Mutational analysis of a nanobody designed against a G5 domain-containing protein

The target was a G5 domain-containing protein from Thermomonosporaceae.

Target sequence: MRRTPALVLAAALLAASTSACGGGGGGTRPAAADAPKATPTATPRQIVLTVDGRRTTVTTTGRTVREVLAQANVRLGRFYLVKPGLDEPAVDMVRVRLLLSKPVTRKVKVDPPVRRRKNSRLAAWSEKVVKNGRPGEKLVTTAYVRGKKGKRIKAVVEQKVLRRPVARVVEVGPQPSSVGGEAARLNWPALAKCESGGRPNAVNPAGYYGLYQFSLQTWGSVGGTGLPSNAPAAEQTYRAQLLYNKVNGRWQGQWPHCGKYLFG

Starting nanobody, numbered sequentially along the chain: EVQLQESGGGLVQAGGSLRLSCAASGSTFSDKAMGWYRQAPGKQREVVAVIYPGGSTYYVDSVKGRFTISRDNAKNTVYLQMNSLKPEDTAVYYCNVGRGRGGGAYEWGKGTLVTVSS

A model of the two together, with the target as the first chain:
């Protein structure tokens, strides 16, 4: 009740009456008889007033933020944030946050975003970091405020970016599922079914991984990194075909039990 | 034939460090992936870390930031630096140089026991 803004109807009515009566003739004034510019008397105007996120439009004759808030019956209490400052001109808008505690400001790091872009000159299924990026910084101000049910809650009441993060840029090579040629035409689905049941994430504790049950040694020999079972199925197939070519089609050493299904 | 010898295991208190070594003999392994695996009692063997010929590495999530795999190609030796050890790291640790796919098992060493006390 004490914080219910009383509209400055008396001031707005006087200012509006004066403006409304004069506004009809302002655009057509005789040019030769223009009166000297009067020293500004508090001409009523509309300004956006936001108090704790609640936006209203008020009519005011106040010049400064302090005067606007006084005319709107906004009581600031002991702790508050106001923009513009109380003694600054109120031009378009005034924002007020009423606080229950002294605001506390701390510096926070902002993680760099990661941007990926294609580079056809890179090796298949490879990545290259071309810019490392840099974290940014922001100021975060917190304070206790009154929540919807009157409860005291801690909130972020202001943020300011001090330094924008610089993105990390990663270039990615082509992602083929096939090496082409004879190897690409073999029955890789049948081999995969025999080796792993067709499961790209299959893991054998004896040290074999993925669709085609690669060893880590063999995976590395065809340019693989990480675990074969963590790679996309298309990469696993691509590298199985690389392996077939690397051994000149001598699949028996690689898939002694299931490799016959490549030809079926 | 490649022979593998793990060493550097032992008893250590939680938070401590150990450095495992695996010396390989019988061939040059600079063009081969090298791995460290572990097996706790009653559990399946799991990969811990891999180092590939190009120098890229892999770590299981539970050891990232604590363990570092490296190798010295001149000595045919792979290392596992284990920092900030936890009781759940208790296991027999194995290295290997996997053979290509050929229906054969990896050649495994005897392993080295790491015991982390609380």
């Amino acid at each position: 009740m004490r914080r219910t803004p009383a509209l400055v109807l008396a001031a707005a009515l006087l200012a509006a009456s004066t403006s409304a009566c004069g506004g009809g003739g302002g655009g057509t004034r005789p040019a030769a008889a223009d009166a000297p510019k009067a020293t500004p008397t508090a001409t009523p105007r509309q300004i956006v007033l936001t108090v704790d996120g609640r936006r209203t439009t008020v009519t005011t004759t106040g010049r400064t933020v302090r005067e606007v808030l006084a005319q709107a019956n906004v009581r600031l209490g002991r702790f508050y944030l106001v923009k513009p400052g109380l003694d600054e001109p109120a031009v378009d808008m005034v924002r007020v946050r009423l606080l229950l505690s002294k605001p506390v400001t701390r510096k926070v790091k902002v993680d760099p975003p990661v941007r990926r872009r294609k580079n056809s000159r890179l090796a298949a299924w490879s990545e290259k970091v071309v810019k490392n990026g840099r974290p940014g910084e922001k100021l975060v101000t917190t304070a206790y405020v009154r929540g919807k049910k009157g409860k005291r809650i801690k909130a972020v009441v202001e943020q300011k970016v001090l330094r924008r993060p610089v993105a990390r840029v990663v270039e990615v090579g082509p992602q083929p599922s096939s090496v082409g040629g004879e190897a690409a035409r073999l029955n890789w689905p049948a081999l995969a079914k025999c080796e792993s049941g067709g499961r790209p994430n299959a893991v054998n504790p004896a040290g074999y991984y993925g669709l085609y049950q690669f060893s880590l040694q063999t995976w590395g020999s065809v340019g693989g990194t990480g675990l074969p079972s963590n790679a996309p199925a298309a990469e696993q197939t691509y590298r199985a075909q690389l392996l077939y070519n690397k051994v000149n089609g001598r699949w028996q050493g690689q898939w002694p039990h299931c490799g016959k299904y490549l030809f079926g | 034939e490649v022979q593998l010898q793990e060493s550097g295991g032992g008893l250590v208190q939680a938070g401590g460090s150990l450095r495992l070594s695996c010396a390989a003999s019988g061939s040059t392994f600079s063009d081969k992936a090298m791995g460290w695996y572990r097996q706790a009692p009653g559990k399946q063997r799991e990969v811990v870390a891999v180092i590939y010929p190009g120098g890229s590495t892999y770590y299981v999530d539970s050891v990232k930031g604590r363990f570092t795999i490296s190798r010295d190609n001149a000595k045919n030796t792979v290392y596992l630096q284990m920092n900030s050890l936890k009781p759940e790291d208790t296991a027999v640790y194995y290295c290997n140089v996997g053979r290509g796919r050929g229906g054969g098992a990896y050649e495994w060493g005897k392993g080295t026991l790491v015991t982390v006390s609380s």

All structures and outcomes were computed rather than measured, and every statement about binding rests on a predicted score for the interface.

The first round combined Tyr52Thr in CDR2 with Gly103Asp in CDR3, and the result was inferior to the starting design by the score. The binder's Tyr52 had lain against target residues Trp219, Gly220, Thr225 and Gly226, with a hydrogen bond to the backbone of Gly226, whereas Gly103 had made no consistent contact. The variant could not be placed on the target with confidence. Threonine was probably too short to replace the ring, although the new charge at position 103 may also have contributed. Neither mutation was kept.

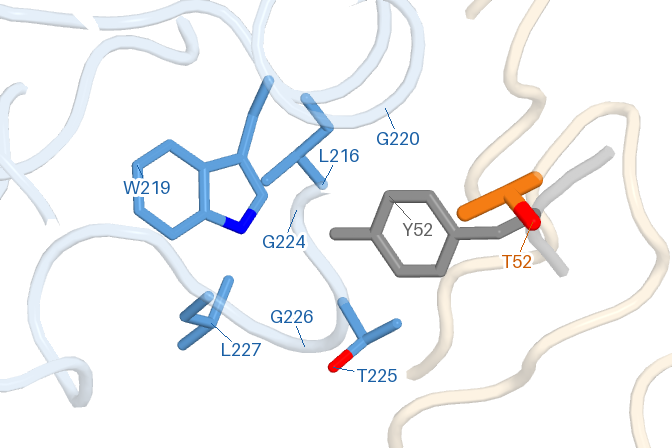
Tyr52Thr near target residues Trp219, Gly220, Thr225 and Gly226, with the old side chain in gray, the new one in orange and the target's residues in blue. Each close-up shows one of several predicted models, with close polar atoms joined by dashes; a bond that most other predictions lack is treated as absent in the text.

The second round tested Gly102Leu in CDR3, which proved superior by the score. The glycine had only grazed the target's Gly253 and Gln254. Leucine packed against the target's Leu243, a helical residue, and its backbone formed a hydrogen bond with Gln254. The gain plausibly came from giving a flexible, glycine-rich loop a nonpolar side chain that could cover a nonpolar part of the target. This variant became the best design so far.

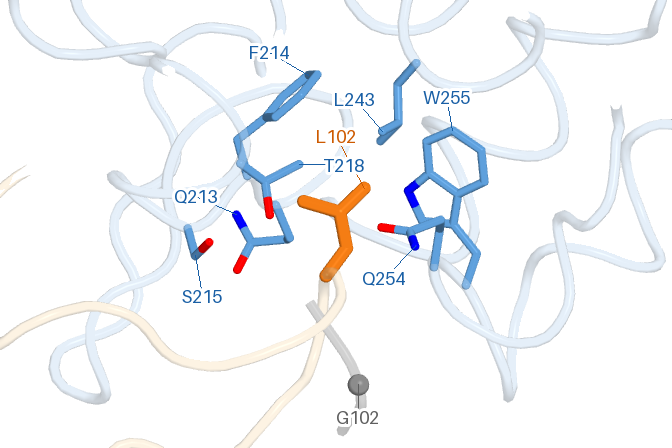
Gly102Leu near target residues Thr218, Leu243 and Gln254, with the old binder laid onto the new pose.

In the third round, Ala33His in CDR1 was paired with Tyr106Val in CDR3. By the score, the pair was far inferior to the best design so far. Ala33 had rested against the target's Leu216, while Tyr106 had covered the target loop of Ala206, Gly207 and Tyr208 and made a hydrogen bond to the Gly207 backbone. No reliable pose emerged for the variant. Histidine may have crowded a space suited to alanine, and valine offered neither the reach nor the hydroxyl of tyrosine, but the two effects could not be separated. Both mutations were discarded.

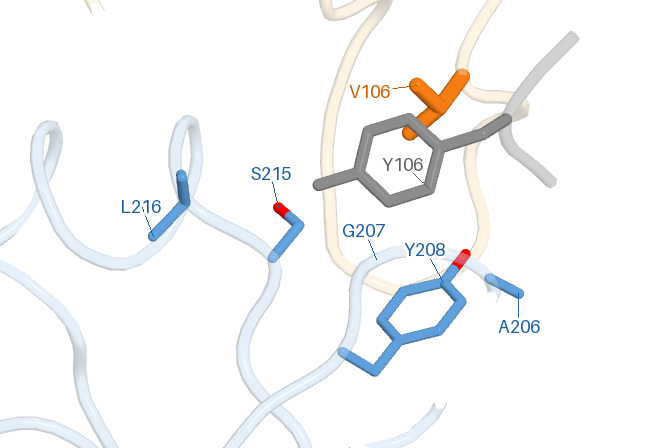
Tyr106Val beside target residues Ala206, Gly207 and Tyr208.

Tyr106Glu, made alone in the fourth round, gave a design inferior by the score. The binding pose again became uncertain, so there were no new contacts to compare with those of the tyrosine. Glutamate would have replaced a broad ring with a negative charge beside the uncharged target loop at positions 206 to 208. It also could not normally donate a hydrogen bond to a backbone carbonyl, as a tyrosine hydroxyl can. Tyr106 was retained.

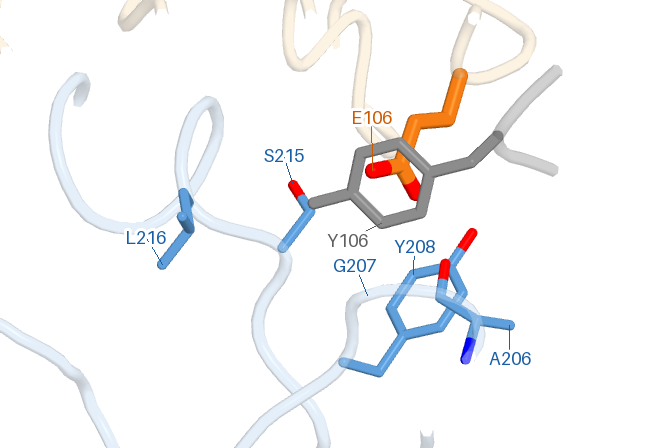
Tyr106Glu beside target residues Ala206, Gly207 and Tyr208.

The fifth round introduced Ala33Lys in CDR1 and Val97Met in CDR3, and the score ranked this variant far inferior to the best design so far. Ala33 had been in contact with the target's Leu216, while Val97 had had no steady partner on the target. The variant had no dependable pose. Together with the histidine result, this suggested that position 33 had little room for a large side chain, although both tests included a second mutation and methionine might have disturbed the base of CDR3. The pair was rejected.

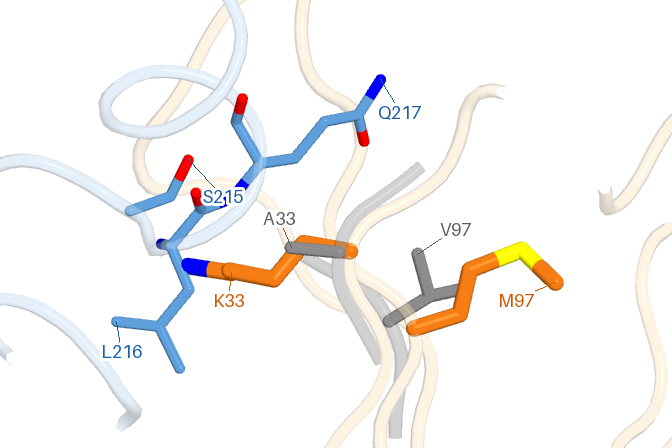
Ala33Lys and Val97Met near target residues Ser215, Leu216 and Gln217, with the variant laid onto the earlier design's pose.

The sixth round made the single mutation Tyr106Met, which was inferior by the score. Methionine remained near the target's Ala206, Gly207, Tyr208 and Ser215, but touched them only lightly, and the hydrogen bond to the Gly207 backbone disappeared. A long nonpolar side chain was therefore not enough. With the glutamate and valine results, this implied that the site favored a flat ring, a hydroxyl at its tip, or both. The tyrosine again stayed.

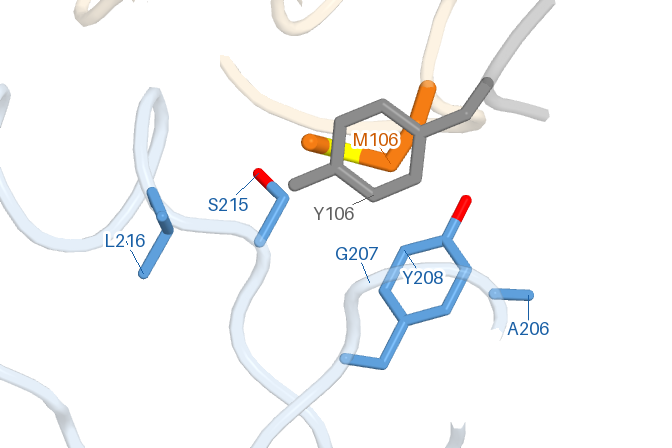
Tyr106Met beside target residues Ala206, Gly207, Tyr208 and Ser215.

For the seventh round the mutation was Arg101Ser in CDR3, and the variant was superior by the score. Arginine had made only glancing contact with the target's Thr218, Gly253 and Gln254, and serine made similarly light contact with Gln217 and Ser221. These contacts did not explain the improvement. One possibility was that a long, charged side chain without a firm partner had hindered the loop from settling. Ser101 joined Leu102 in the best design so far.

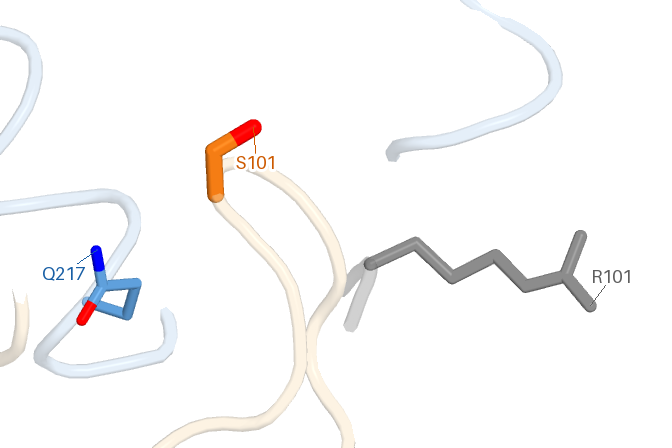
Arg101Ser near target residue Gln217, with the old binder laid onto the new pose.

The eighth round brought together Ser56Leu in CDR2 with Gly98Ser and Gly103Asp in CDR3. The outcome was far inferior by the score. Leu56 lost the faint contact that serine had made with the target's Thr225. Ser98 pressed more closely on the target's Gln217 than glycine had, and Asp103 lay against Gly253, where glycine had skimmed Ser215 and Thr218.

The interface also shifted elsewhere. The binder's Ala33 gained contact with Gln217, its Val47 moved from Leu227 to Leu216, and its Tyr52 gained a hydrogen bond to the Leu216 backbone but left Thr225. A hydrogen bond from the binder's Tyr37 to the target's Tyr209 was lost. The new contacts apparently did not compensate for this rearrangement, which could not be assigned to any one mutation. None of the three was carried forward.

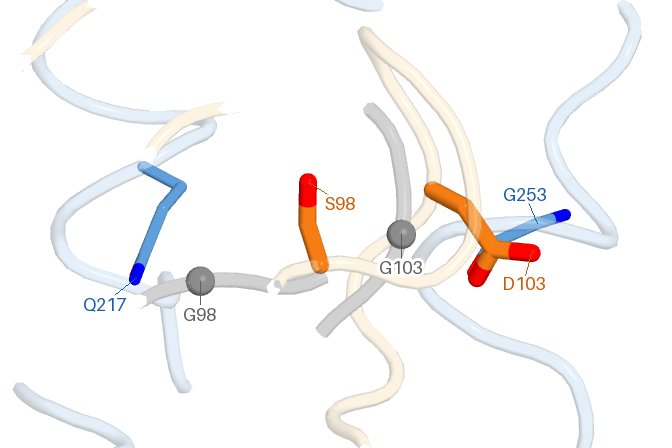
Gly103Asp and Gly98Ser with target residues Gln217 and Gly253.

Tyr52Ser was examined alone in the ninth round and was far inferior by the score. In the best design so far, the tyrosine had spanned the target's Leu216, Trp219, Gly220, Thr225 and Gly226 and had hydrogen bonded to the Gly226 backbone. With serine, the prediction no longer settled on a trustworthy pose. Glycines leave the target's backbone exposed, providing a surface against which a ring can lie closely. Serine kept a hydroxyl but presumably could neither cover that surface nor reach the same partner, and it was not adopted.

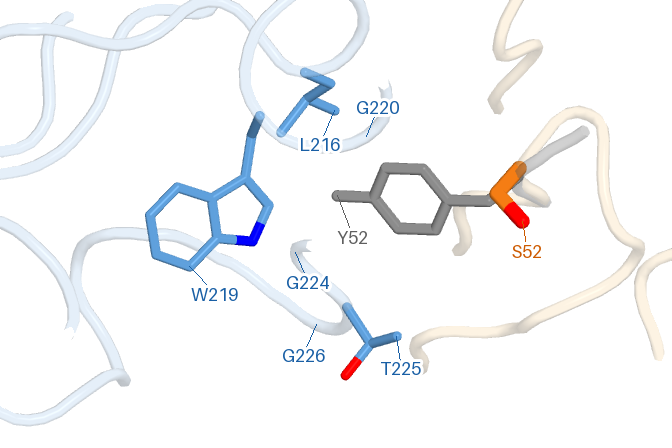
Tyr52Ser near target residues Leu216, Trp219, Gly220, Thr225 and Gly226, with the variant laid onto the earlier design's pose.

In the tenth round, Val50Ala in CDR2 and Gly103Phe in CDR3 together produced a design superior by the score. Shortening residue 50 loosened its contact with the target's Leu216. Phenylalanine, in contrast, packed against the target's Gly253, Gln254 and Pro256, where glycine had merely brushed Ser215 and Thr218. The added aromatic surface was a plausible source of the gain, and it covered more of the target than aspartate had, but neither mutation was tested alone. Both entered the best design so far.

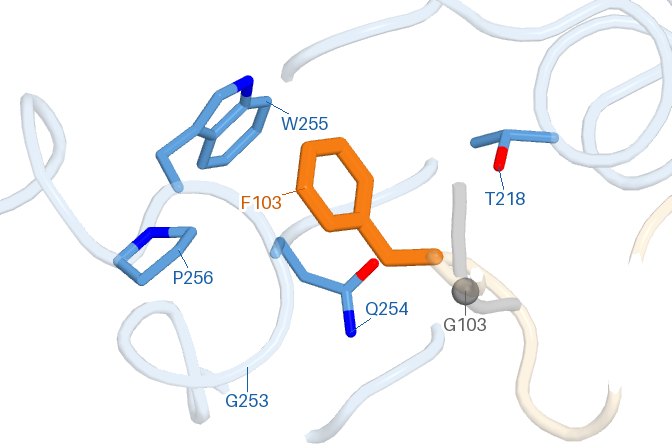
Gly103Phe with target residues Gly253, Gln254 and Pro256.

The eleventh round tested Tyr52Arg, and the score placed it far inferior to the best design so far. The tyrosine had contacted the target's Leu216, Trp219, Gly220 and Thr225 and retained its hydrogen bond to the Gly226 backbone, while the arginine variant could not be positioned reliably. Since arginine is long and can donate hydrogen bonds, those properties were evidently insufficient. This uncharged patch seemed to prefer a rigid aromatic face, and the mutation was dropped.

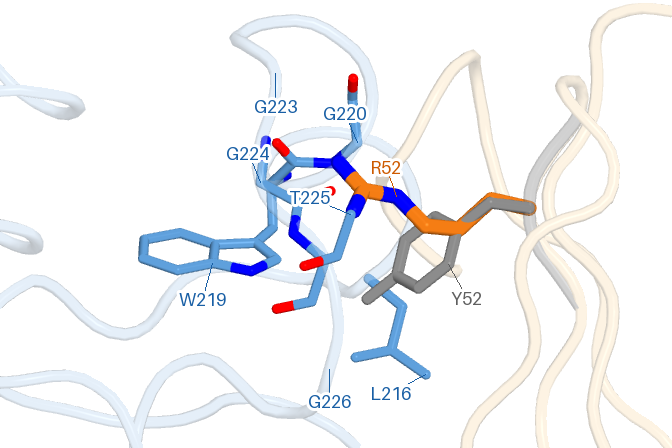
Tyr52Arg near target residues Leu216, Trp219, Gly220 and Thr225, with the variant laid onto the earlier design's pose.

The twelfth round combined Ala33Ser in CDR1, Tyr52Trp in CDR2 and Ala105Gly in CDR3, and this combination was superior by the score. Ser33 gave up alanine's contact with the target's Leu216, kept the backbone hydrogen bond to Gln217 and added another through its hydroxyl. Trp52 packed against the target's Leu216 and Gly226 and hydrogen bonded to the backbone of Leu216 instead of Gly226, no longer resting on Trp219, Gly220 or Thr225. Residue 105 touched the target's Tyr208 only lightly, both before and after.

Elsewhere, the backbones of the binder's Asp31 and Ser101 gained hydrogen bonds to Gln217, and Phe103 came to rest on the target's Leu243. Serine may have fitted where histidine and lysine had not because it stayed small, while tryptophan preserved an aromatic ring with a hydrogen bond donor. The individual contributions were unresolved, and all three mutations were carried forward.

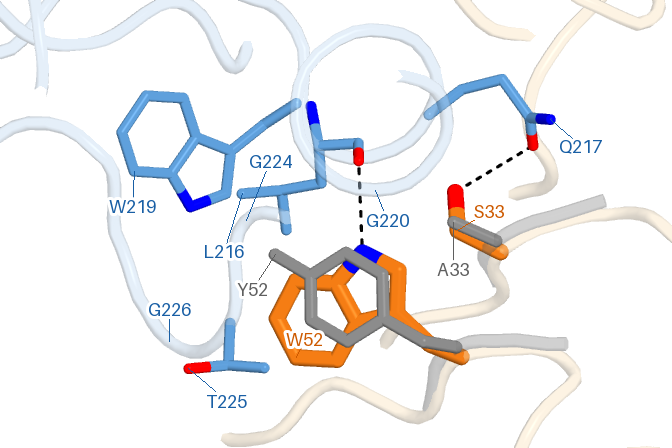
Tyr52Trp and Ala33Ser with target residues Leu216, Gln217 and Gly226.

Trp52Thr and Phe103Arg were made together in the thirteenth round, with a result far inferior by the score. Trp52 had engaged the target's Leu216 and Gly226, and Phe103 had lain against Leu243, Val247, Gly253 and Gln254. Without these two rings, no credible pose was obtained. The loss agreed with the earlier small replacements at position 52, and arginine was probably a poor match for the largely nonpolar site of Phe103, though its effect was not isolated. Both aromatic residues were retained.

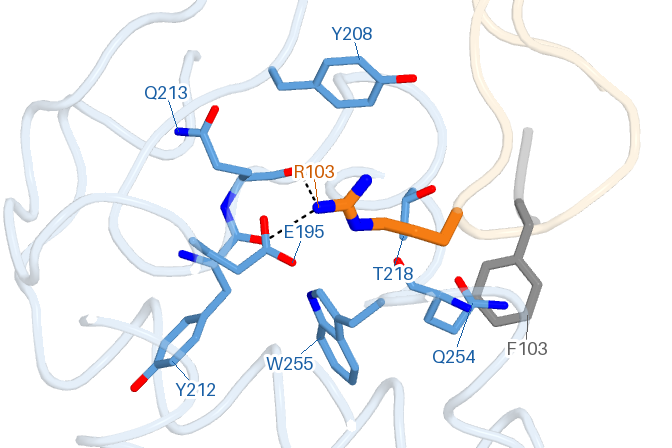
Phe103Arg near target residues Tyr208, Thr218, Gln254 and Trp255.

The fourteenth round placed Gly98Pro and Gly104Leu in CDR3. This variant was inferior by the score. Proline packed against the target's Gln217, which glycine had only approached. Leu104 made marginal contact with the target's Tyr208 and Gly253, much as Gly104 had with Tyr208 and Ser215. The contacts gave no clear reason for the decline, but the loop may have needed the backbone freedom of one or both glycines. Neither mutation was kept.

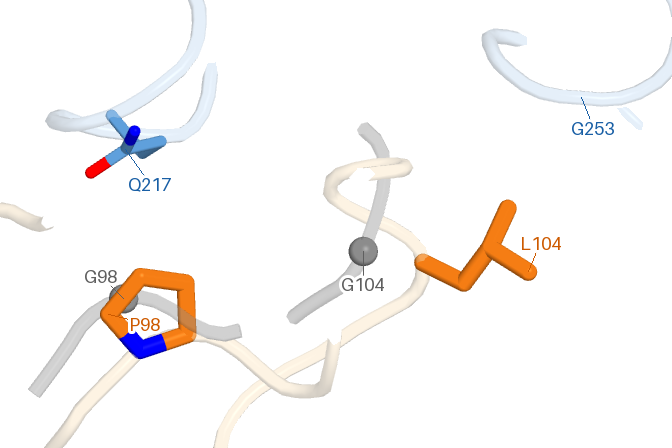
Gly104Leu and Gly98Pro with target residues Gln217 and Gly253.

In the fifteenth round, Trp52Gly, Phe103Arg and Tyr106Val were applied at once, and by the score the variant was far inferior to the best design so far. Besides the contacts of Trp52 and Phe103, this put at stake the packing of Tyr106 on the target's Gly207, Tyr208 and Ser215 and its hydrogen bonds to the backbones of Gly207 and Leu216. The pose could not be determined with confidence. Removing three aromatic residues probably left too little to hold the binder in place, and the mutations were rejected.

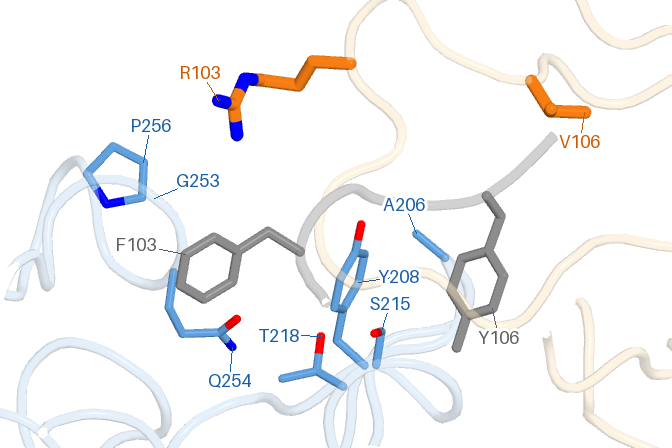
Tyr106Val and Phe103Arg near target residues Ala206, Tyr208, Gly253 and Gln254, with the variant laid onto the earlier design's pose.

The best design overall was that of the twelfth round, which carried Ala33Ser, Val50Ala, Tyr52Trp, Arg101Ser, Gly102Leu, Gly103Phe and Ala105Gly. It was far superior to the starting design by the score, and its interface was predicted with confidence.

Final sequence: EVQLQESGGGLVQAGGSLRLSCAASGSTFSDKSMGWYRQAPGKQREVVAAIWPGGSTYYVDSVKGRFTISRDNAKNTVYLQMNSLKPEDTAVYYCNVGRGSLFGGYEWGKGTLVTVSS

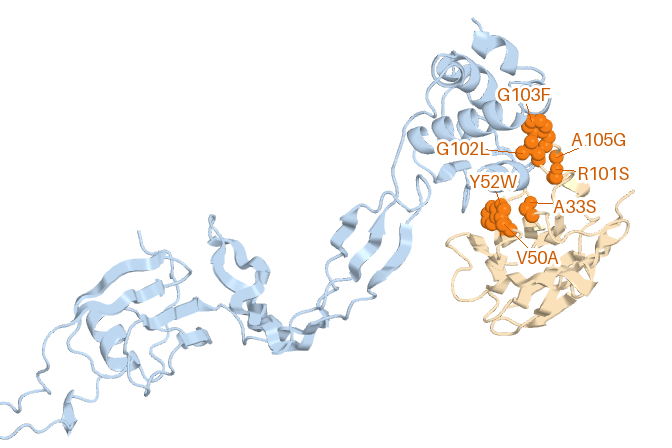
The whole final complex, with the target in pale blue, the binder in pale orange and the side chains that differ from the start as orange spheres.

Taken together, the predictions favored a binder that surrounded the target's Leu216 and Gln217 and reached the nonpolar helical surface nearby. At binder position 52 they favored tryptophan or tyrosine, packed against Leu216 and Gly226 and hydrogen bonded to the target backbone. At position 106 they favored tyrosine, lying along Gly207, Tyr208 and Ser215. Leucine at 102 and phenylalanine at 103 suited the surface formed by the target's Leu243, Lys246, Val247, Gly253 and Gln254. Small residues were preferred at 33 and 101, where serines joined the backbone of Asp31 in hydrogen bonding to the target's Gln217. The binder's unmutated Gln44, Val47, Tyr58 and Trp108 completed the modelled interface against the target's Pro205, Ala206, Gly226 and Leu227.

The clearest changes to avoid, according to the predictions, were replacing the ring at position 52 or 106 with a nonaromatic side chain and retaining arginine at 101. Bulky residues at 33, charged residues at 103 and replacement of the glycines at 98 and 104 also appeared unfavorable, although that evidence came only from combined mutations.